User: The target is a helix-turn-helix transcriptional regulator from Mediterraneibacter faecis, possibly just one domain of it: MHPITCNEPFFNTLKKKHITQYQLINQYHVSAGQLSRMRSNTHISTHTIDMLCNILDCQIDEILCFYKSN
The starting binder is an antibody Fv: VH: QVQLVQSGAEVKKPGSSVKVSCKASGGSFRKNAYSWVRQAPGQGLEWMGGIVTLVNYANYAQKFQGRVTITADESTSTAYMELSSLRSEDTAVYYCARSVYTLKGYYMDVWGKGTTVTVSS VL: QSVLTQPPSVSAAPGQKVTISCSGSSSNIGDLGVSWYQQLPGTAPKLLIYDNNKRPSGIPDRFSGSKSGTSATLGITGLQTGDEADYYCGTEDFSDDDYFVFGGGTKLTVL

Structure prediction before any mutation:
Amino acid sequence: MHPITCNEPFFNTLKKKHITQYQLINQYHVSAGQLSRMRSNTHISTHTIDMLCNILDCQIDEILCFYKSN
Amino acid sequence: QVQLVQSGAEVKKPGSSVKVSCKASGGSFRKNAYSWVRQAPGQGLEWMGGIVTLVNYANYAQKFQGRVTITADESTSTAYMELSSLRSEDTAVYYCARSVYTLKGYYMDVWGKGTTVTVSS
Amino acid sequence: QSVLTQPPSVSAAPGQKVTISCSGSSSNIGDLGVSWYQQLPGTAPKLLIYDNNKRPSGIPDRFSGSKSGTSATLGITGLQTGDEADYYCGTEDFSDDDYFVFGGGTKLTVL
Repeated sequence: MHPITCNEPFFNTLKKKHITQYQLINQYHVSAGQLSRMRSNTHISTHTIDMLCNILDCQIDEILCFYKSN
Repeated sequence: QVQLVQSGAEVKKPGSSVKVSCKASGGSFRKNAYSWVRQAPGQGLEWMGGIVTLVNYANYAQKFQGRVTITADESTSTAYMELSSLRSEDTAVYYCARSVYTLKGYYMDVWGKGTTVTVSS
Repeated sequence: QSVLTQPPSVSAAPGQKVTISCSGSSSNIGDLGVSWYQQLPGTAPKLLIYDNNKRPSGIPDRFSGSKSGTSATLGITGLQTGDEADYYCGTEDFSDDDYFVFGGGTKLTVL
């Protein structure tokens, strides 16, 4: 079983919506630091999640996933 | 050629609020981001927060969270910073600056001349 | 107690060169670009360097920037009396949340 990481939905949503990370930075001013947190699976704030959901016009489960260890 | 024109000096009593304006001219306000930076007398620069105008998204340094509100009005090409519950330590020059984003981060390339806020009892 | 540490002051004679250091961590300088700002007495800050080593239009090439690991350096050659100012480094920091931070500043005296 291969678990989905917390950040995989975000990158899949970018693909689905045809939005590049370059476009996020230049058009929407998502900062390089915010993207570093997403890429490294580091904690991100709910404030950042709100911003990304608004930019991508999506729901939180299209940004993050939660997997259960059993 | 972007220019940032800030509102005039303010004298405030402790416990009150101040709202400083920053009018952008010569550029596309909606496509820009803006930061607010303060400098107390004889002290260094202190980043307070910023706003991304297109998505109307503001973020704040933890020190100011809960006391600062940063907004933008696209119709007047003006960014605002409001600081509440003022104390004498808030006496400073308050700058607005345009923030430019690259793949490596962001930086402030155009600065306003500053707005002096004096908090005295 | 700035997150980014700069020496409080440096000095050199006209025509000489000087460097100003900015020491940070892996959550800022180590991963993200550094900018440098000049503040002449009584004026607003002015951008000198962005993205570690790039100069905006109008900044002479005697101003340079570099970084190694978690430290950045501003270099100034051919010092002029008009270079007497405060110099600040700045970068994003993402350790707890995402902020911008400035160093404590370095006063350059041209003797």
Where does it sit?

Reply: It covers helices and loops from roughly Tyr22 to Ile55. Numbering is sequential along each chain; H: and L: mark the antibody's heavy and light chains, and unprefixed residues are the target's. The heavy chain meets Tyr28, His29, Ser31, His47, Met51 and Ile55, while the light chain lies along Ser31 to Arg37. Every structure and every gain or loss described here is a computed estimate, not a measurement.

User: What does H:V52L/H:A58Q do?

Reply: Predicted binding is weaker. In the starting CDR-H2, H:Val52 packs against His29 and the backbone of H:Ala58 hydrogen-bonds to His47. Both replacements are bulkier and may crowd the site, but the design has no reliable pose to show that.

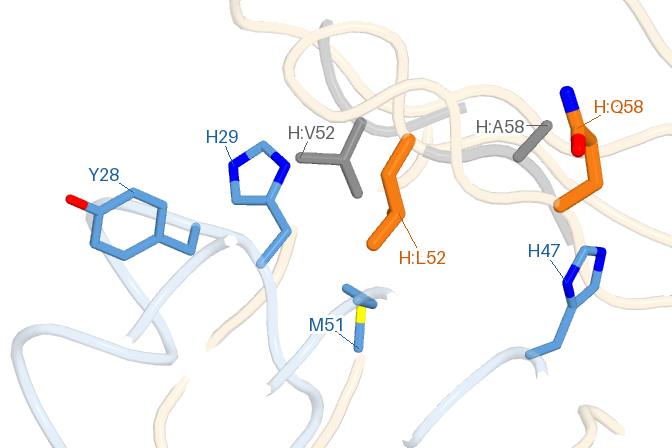
H:V52L/H:A58Q near Tyr28, His29, His47 and Met51, with old side chains gray, new ones orange and target residues blue. These views use one predicted model apiece and draw its polar contacts as dashes; the text goes by what most predictions agree on, which may be fewer bonds.

User: And L:D31E/L:F94R?

Reply: This gives stronger predicted binding and becomes the current lead. In CDR-L1, L:Glu31 keeps the aspartate's hydrogen bond to Ser36. In CDR-L3, L:Arg94 preserves the phenylalanine's packing on Ser36 and Arg37 and its backbone bond to Arg37, while adding packing on Gly33 and hydrogen bonds to Ser36 and Ser40. L:Asp97 also gains a bond to Ser45. Arginine's long stem and polar tip plausibly suit this serine-rich surface, though either swap could contribute.

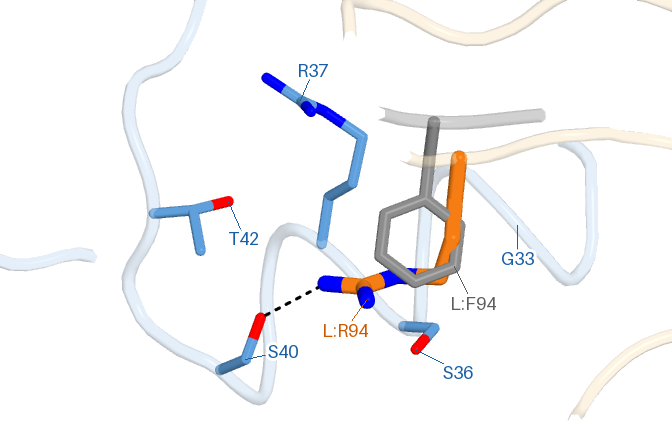
L:F94R beside Gly33, Ser36, Arg37, Ser40 and Thr42.

User: How about H:L54V/L:D98Y?

Reply: Predicted binding is much weaker than the current lead's. There, H:Leu54 rests on Tyr28 and L:Asp98 hydrogen-bonds to Ser31. Valine may fall short, or tyrosine may be too large for the aspartate's place; the new pose is too uncertain to tell.

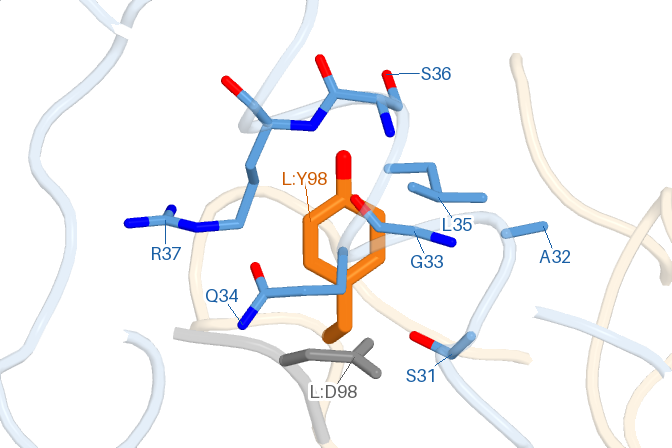
L:D98Y, overlaid on the earlier design's pose, by the stretch from Ser31 to Arg37.

User: What happens with L:L32Y/L:S95V?

Reply: The pair makes predicted binding far weaker. L:Leu32 normally lies against Ala32 and Gly33, whereas L:Ser95 only grazes Arg37. Such small target residues let the binder approach closely, perhaps leaving no room for a ring, but no dependable pose supports that guess.

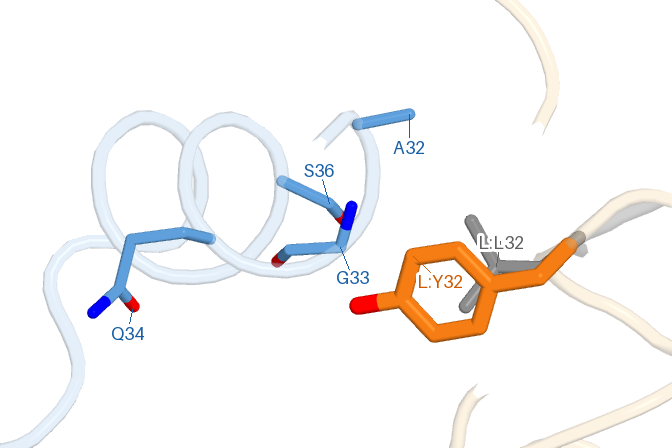
L:L32Y superimposed on the earlier pose, with Ala32, Gly33, Gln34 and Ser36.

User: What about H:L103D alone?

Reply: Predicted binding is stronger, so this is now the current lead. In CDR-H3, H:Leu103 packs on Ile25, while the aspartate only brushes Ile25 and Ala32. The contacts don't explain the gain, although a polar residue may be more comfortable at the rim of the interface.

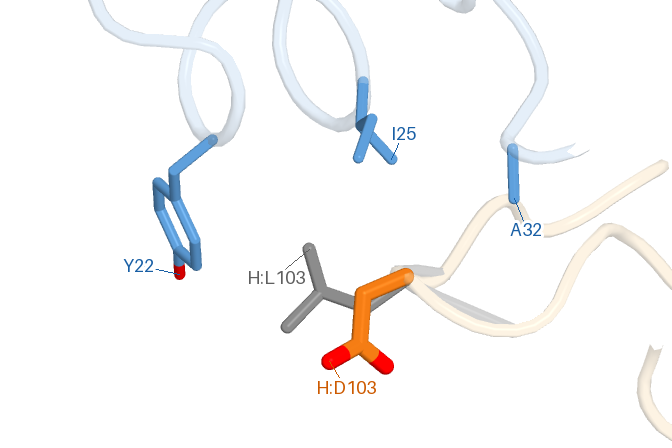
H:L103D near Tyr22, Ile25 and Ala32.

User: And H:Y101F/L:D97S?

Reply: Here predicted binding is much weaker. H:Phe101 keeps the tyrosine's packing on His29 and Ser31 but loses Ile25. In the current lead, L:Asp97 forms a salt bridge with Arg37 and hydrogen bonds to Ser45 and Thr48; serine holds no lasting contact. L:Arg94 also stops packing on Arg37. Removing the acid looks costly, though its effect isn't isolated.

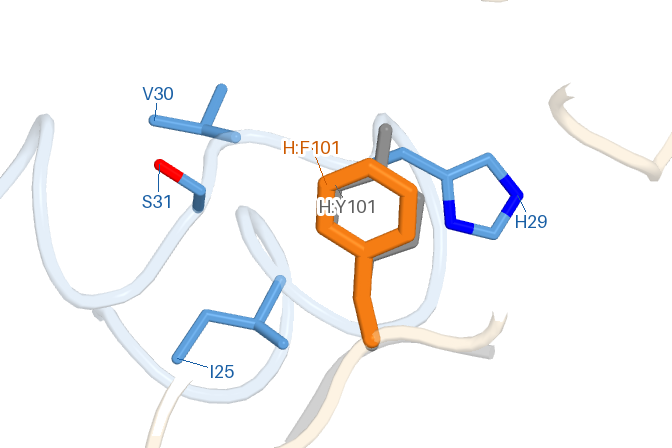
H:Y101F with Ile25, His29, Val30 and Ser31.

User: How does H:Y57K/L:R94G fare?

Reply: It comes out weaker in predicted binding. H:Tyr57 packs on His47 and Met51, while lysine shifts to Asp50 and Asn54, forming a salt bridge with Asp50. L:Gly94 has a backbone bond to Arg37 but none of the arginine's side-chain contacts. Elsewhere, H:Asn59 gains packing on His47, H:Tyr101 loses Ile25, and L:Glu31 loses its bond to Ser36. The new contacts apparently cannot repay the losses.

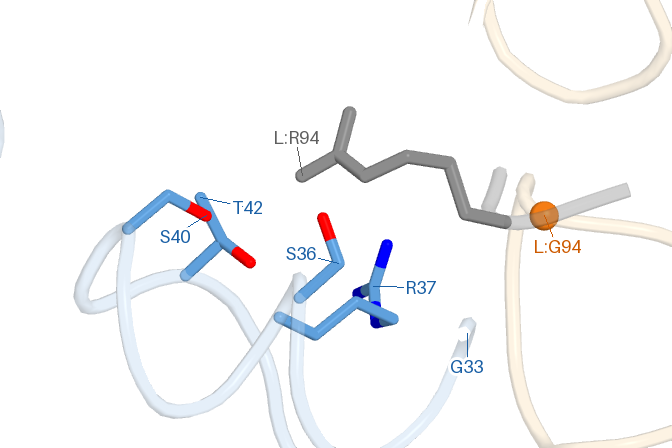
L:R94G next to Gly33, Ser36, Arg37, Ser40 and Thr42.

User: What of H:N59S/L:S95Y?

Reply: Predicted binding is far weaker. H:Ser59 hydrogen-bonds to His47, which the asparagine hardly reaches, and H:Tyr57 gains a bond to that residue's backbone. However, the backbone bond from H:Ala58 to His47 disappears. Neither L:Ser95 nor its replacement holds a steady target contact. This reshuffling doesn't readily explain so large a drop.

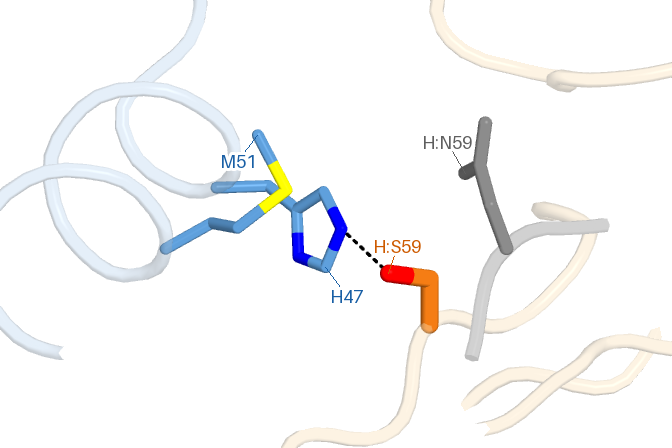
H:N59S beside His47 and Met51.

User: And L:L32K by itself?

Reply: That single swap leaves predicted binding much weaker. No trustworthy pose emerges, but a charged lysine is presumably a poor substitute for leucine on the small, nonpolar patch of Ala32 and Gly33.

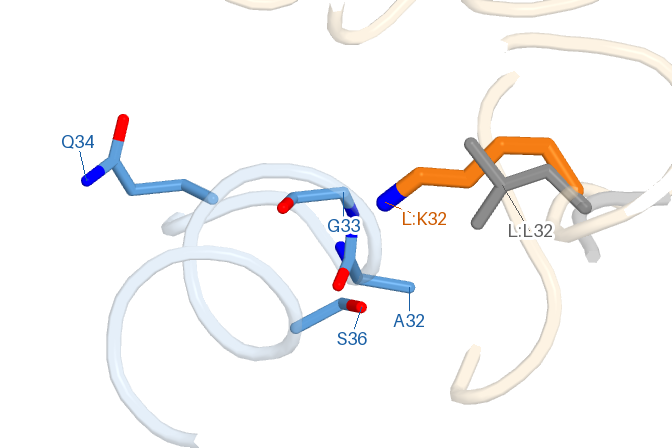
L:L32K laid onto the earlier pose, near Ala32, Gly33, Gln34 and Ser36.

User: What does H:Y101D/L:D96Q give?

Reply: It gives far weaker predicted binding, with an unresolved pose. In the current lead, H:Tyr101 spreads across Ile25, His29 and Ser31, and L:Asp96 bonds to Arg37 through its backbone. Aspartate cannot supply the ring's broad surface, and glutamine removes a negative charge near Arg37. Either might matter.

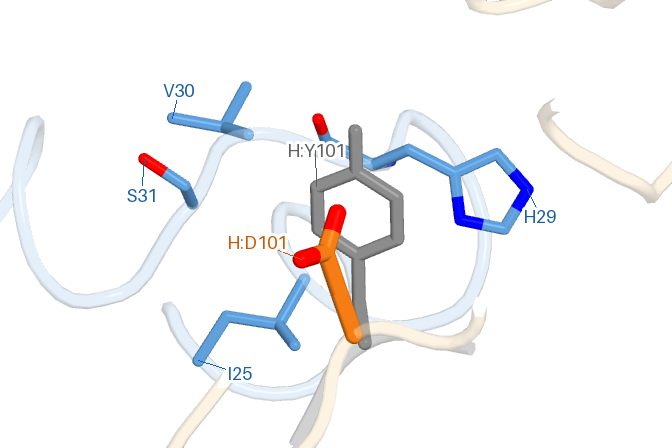
H:Y101D placed on the earlier pose, with Ile25, His29, Val30 and Ser31.

User: How about L:L32F?

Reply: Predicted binding is much weaker. Phenylalanine still packs on Ala32 and Gly33, but L:Arg94 loses its hydrogen bond to Ser36 and its packing on Arg37. Being hydrophobic is evidently not enough here: the larger ring may disturb the neighboring fit.

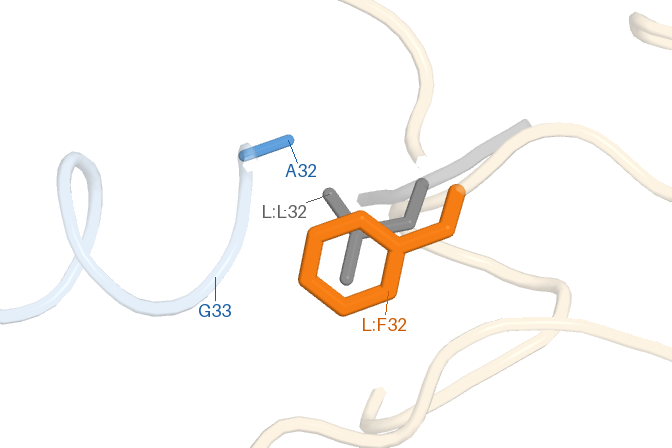
L:L32F against Ala32 and Gly33.

User: And H:D103E/L:L32Y?

Reply: For this design, predicted binding is far weaker, and the pose is uncertain. H:Asp103 has only glancing contact with Ile25 and Ala32, whereas L:Leu32 sits firmly on Ala32 and Gly33. The other results at L:32 make tyrosine the likelier cause, without clearing the glutamate.

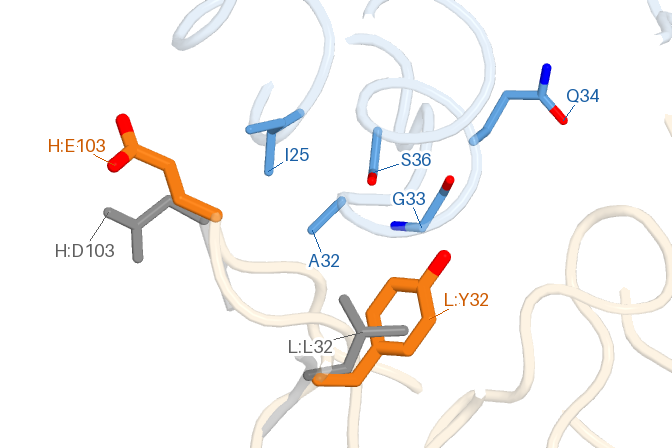
H:D103E/L:L32Y overlaid on the earlier pose, by Ile25, Ala32, Gly33, Gln34 and Ser36.

User: What happens with H:Y57D/H:Y101H?

Reply: Predicted binding is weaker. H:Asp57 still packs on Met51 but trades the tyrosine's packing on His47 for a hydrogen bond. H:His101 keeps His29 and Ser31 and loses Ile25. Both side chains are smaller than tyrosine, so reduced surface contact is a plausible cost.

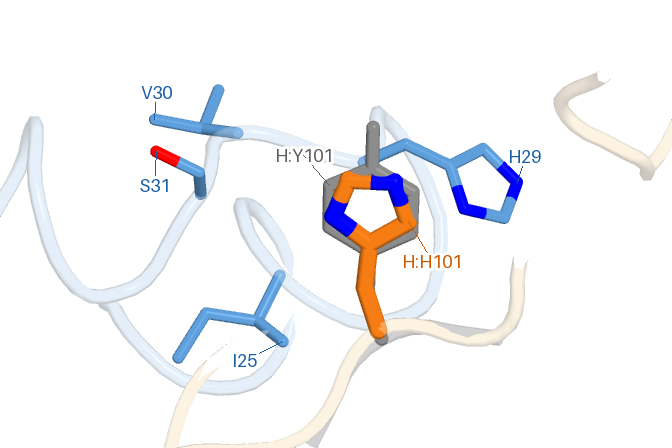
H:Y101H near Ile25, His29, Val30 and Ser31.

User: And H:Y101I/H:G105S?

Reply: Together they make predicted binding much weaker, and no clear pose remains. Branched isoleucine may not reproduce the flat ring's fit on Ile25, His29 and Ser31. H:Gly105 only skims Ala32, but adding a side chain could alter the shape of CDR-H3.

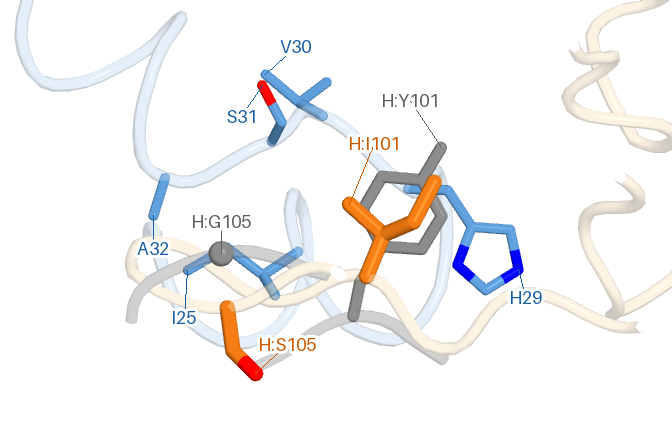
H:Y101I/H:G105S superimposed on the earlier pose, with Ile25, His29, Val30, Ser31 and Ala32.

User: What about L:D96E/L:D97E?

Reply: Predicted binding is stronger, and the design takes over as the current lead. L:Glu96 gives up the aspartate's backbone bond and just grazes Arg37. L:Glu97 loses the salt bridge to Arg37 but keeps the hydrogen bonds to Ser45 and Thr48. It adds bonds to Gln34 and the Ser45 backbone, and packs on Gln34, Arg37 and Ile44. The extra methylene seems to carry the acid further into this polar site, though the swaps aren't tested separately.

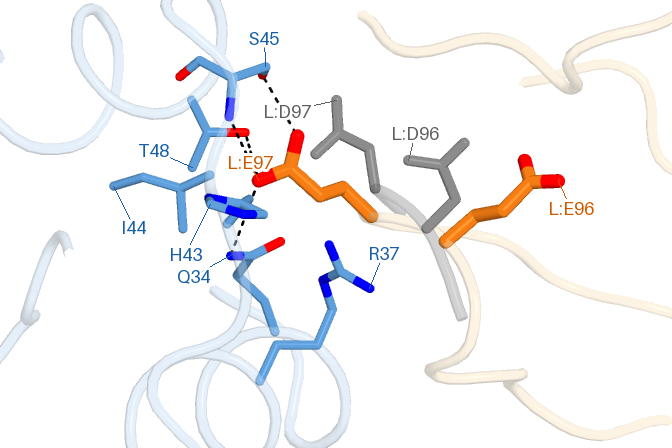
L:D96E/L:D97E beside Gln34, Arg37, His43, Ile44, Ser45 and Thr48.

User: How does H:N32D/H:Y57L do?

Reply: Its predicted binding is far weaker. In the current lead, H:Asn32 of CDR-H1 lightly touches His29, and H:Tyr57 covers His47 and Met51. The added charge or the missing ring could be responsible; without a credible pose, the cause stays open.

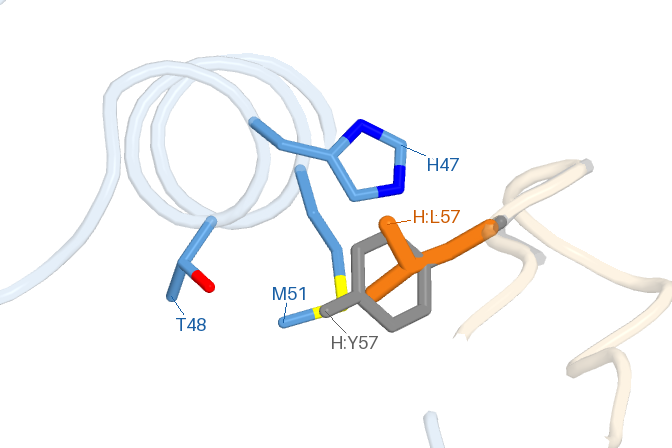
H:Y57L laid onto the earlier pose, near His47, Thr48 and Met51.

User: Which design is best overall?

Reply: The one carrying H:L103D/L:D31E/L:F94R/L:D96E/L:D97E. Its predicted binding is much stronger than the starting antibody's, and its interface is modelled with confidence.
Its sequence is: VH: QVQLVQSGAEVKKPGSSVKVSCKASGGSFRKNAYSWVRQAPGQGLEWMGGIVTLVNYANYAQKFQGRVTITADESTSTAYMELSSLRSEDTAVYYCARSVYTDKGYYMDVWGKGTTVTVSS VL: QSVLTQPPSVSAAPGQKVTISCSGSSSNIGELGVSWYQQLPGTAPKLLIYDNNKRPSGIPDRFSGSKSGTSATLGITGLQTGDEADYYCGTEDRSEEDYFVFGGGTKLTVL

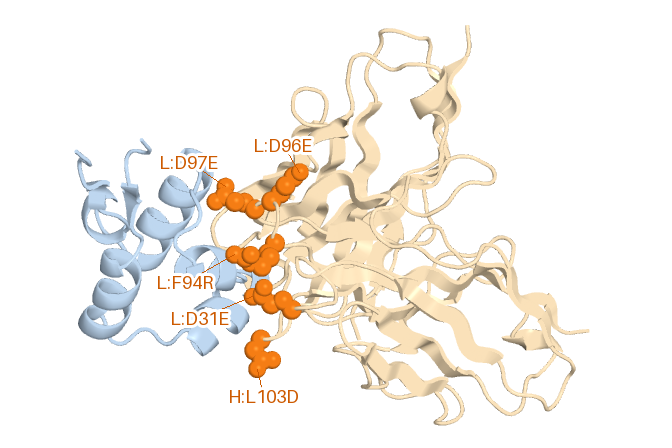
The whole final complex, with the target pale blue, the binder pale orange and side chains that differ from the start as orange spheres.

User: So what does this target want from a binder?

Reply: The predictions favor polar side chains with reach on the light chain: L:Arg94 toward Ser36 and Ser40, and L:Glu97 among Gln34, Ser45 and Thr48. L:Glu31 and L:Glu92 add hydrogen bonds to Ser36 and Ser31, respectively. Against Ala32 and Gly33, L:Leu32 is preferred to lysine or an aromatic ring.

On the heavy chain, they favor keeping H:Tyr57 on His47 and Met51 and H:Tyr101 on His29 and Ser31, although both are only ever replaced alongside another swap. Aliphatic H:Val52, H:Leu54 and H:Val55 cover His29, Tyr28 and Ile55, while peripheral H:103 does better as aspartate than leucine.

The changes to avoid are extra bulk or charge at L:32 and, more tentatively, stripping back the side chains at L:94 and L:97 or trading established packing for an isolated hydrogen bond or salt bridge.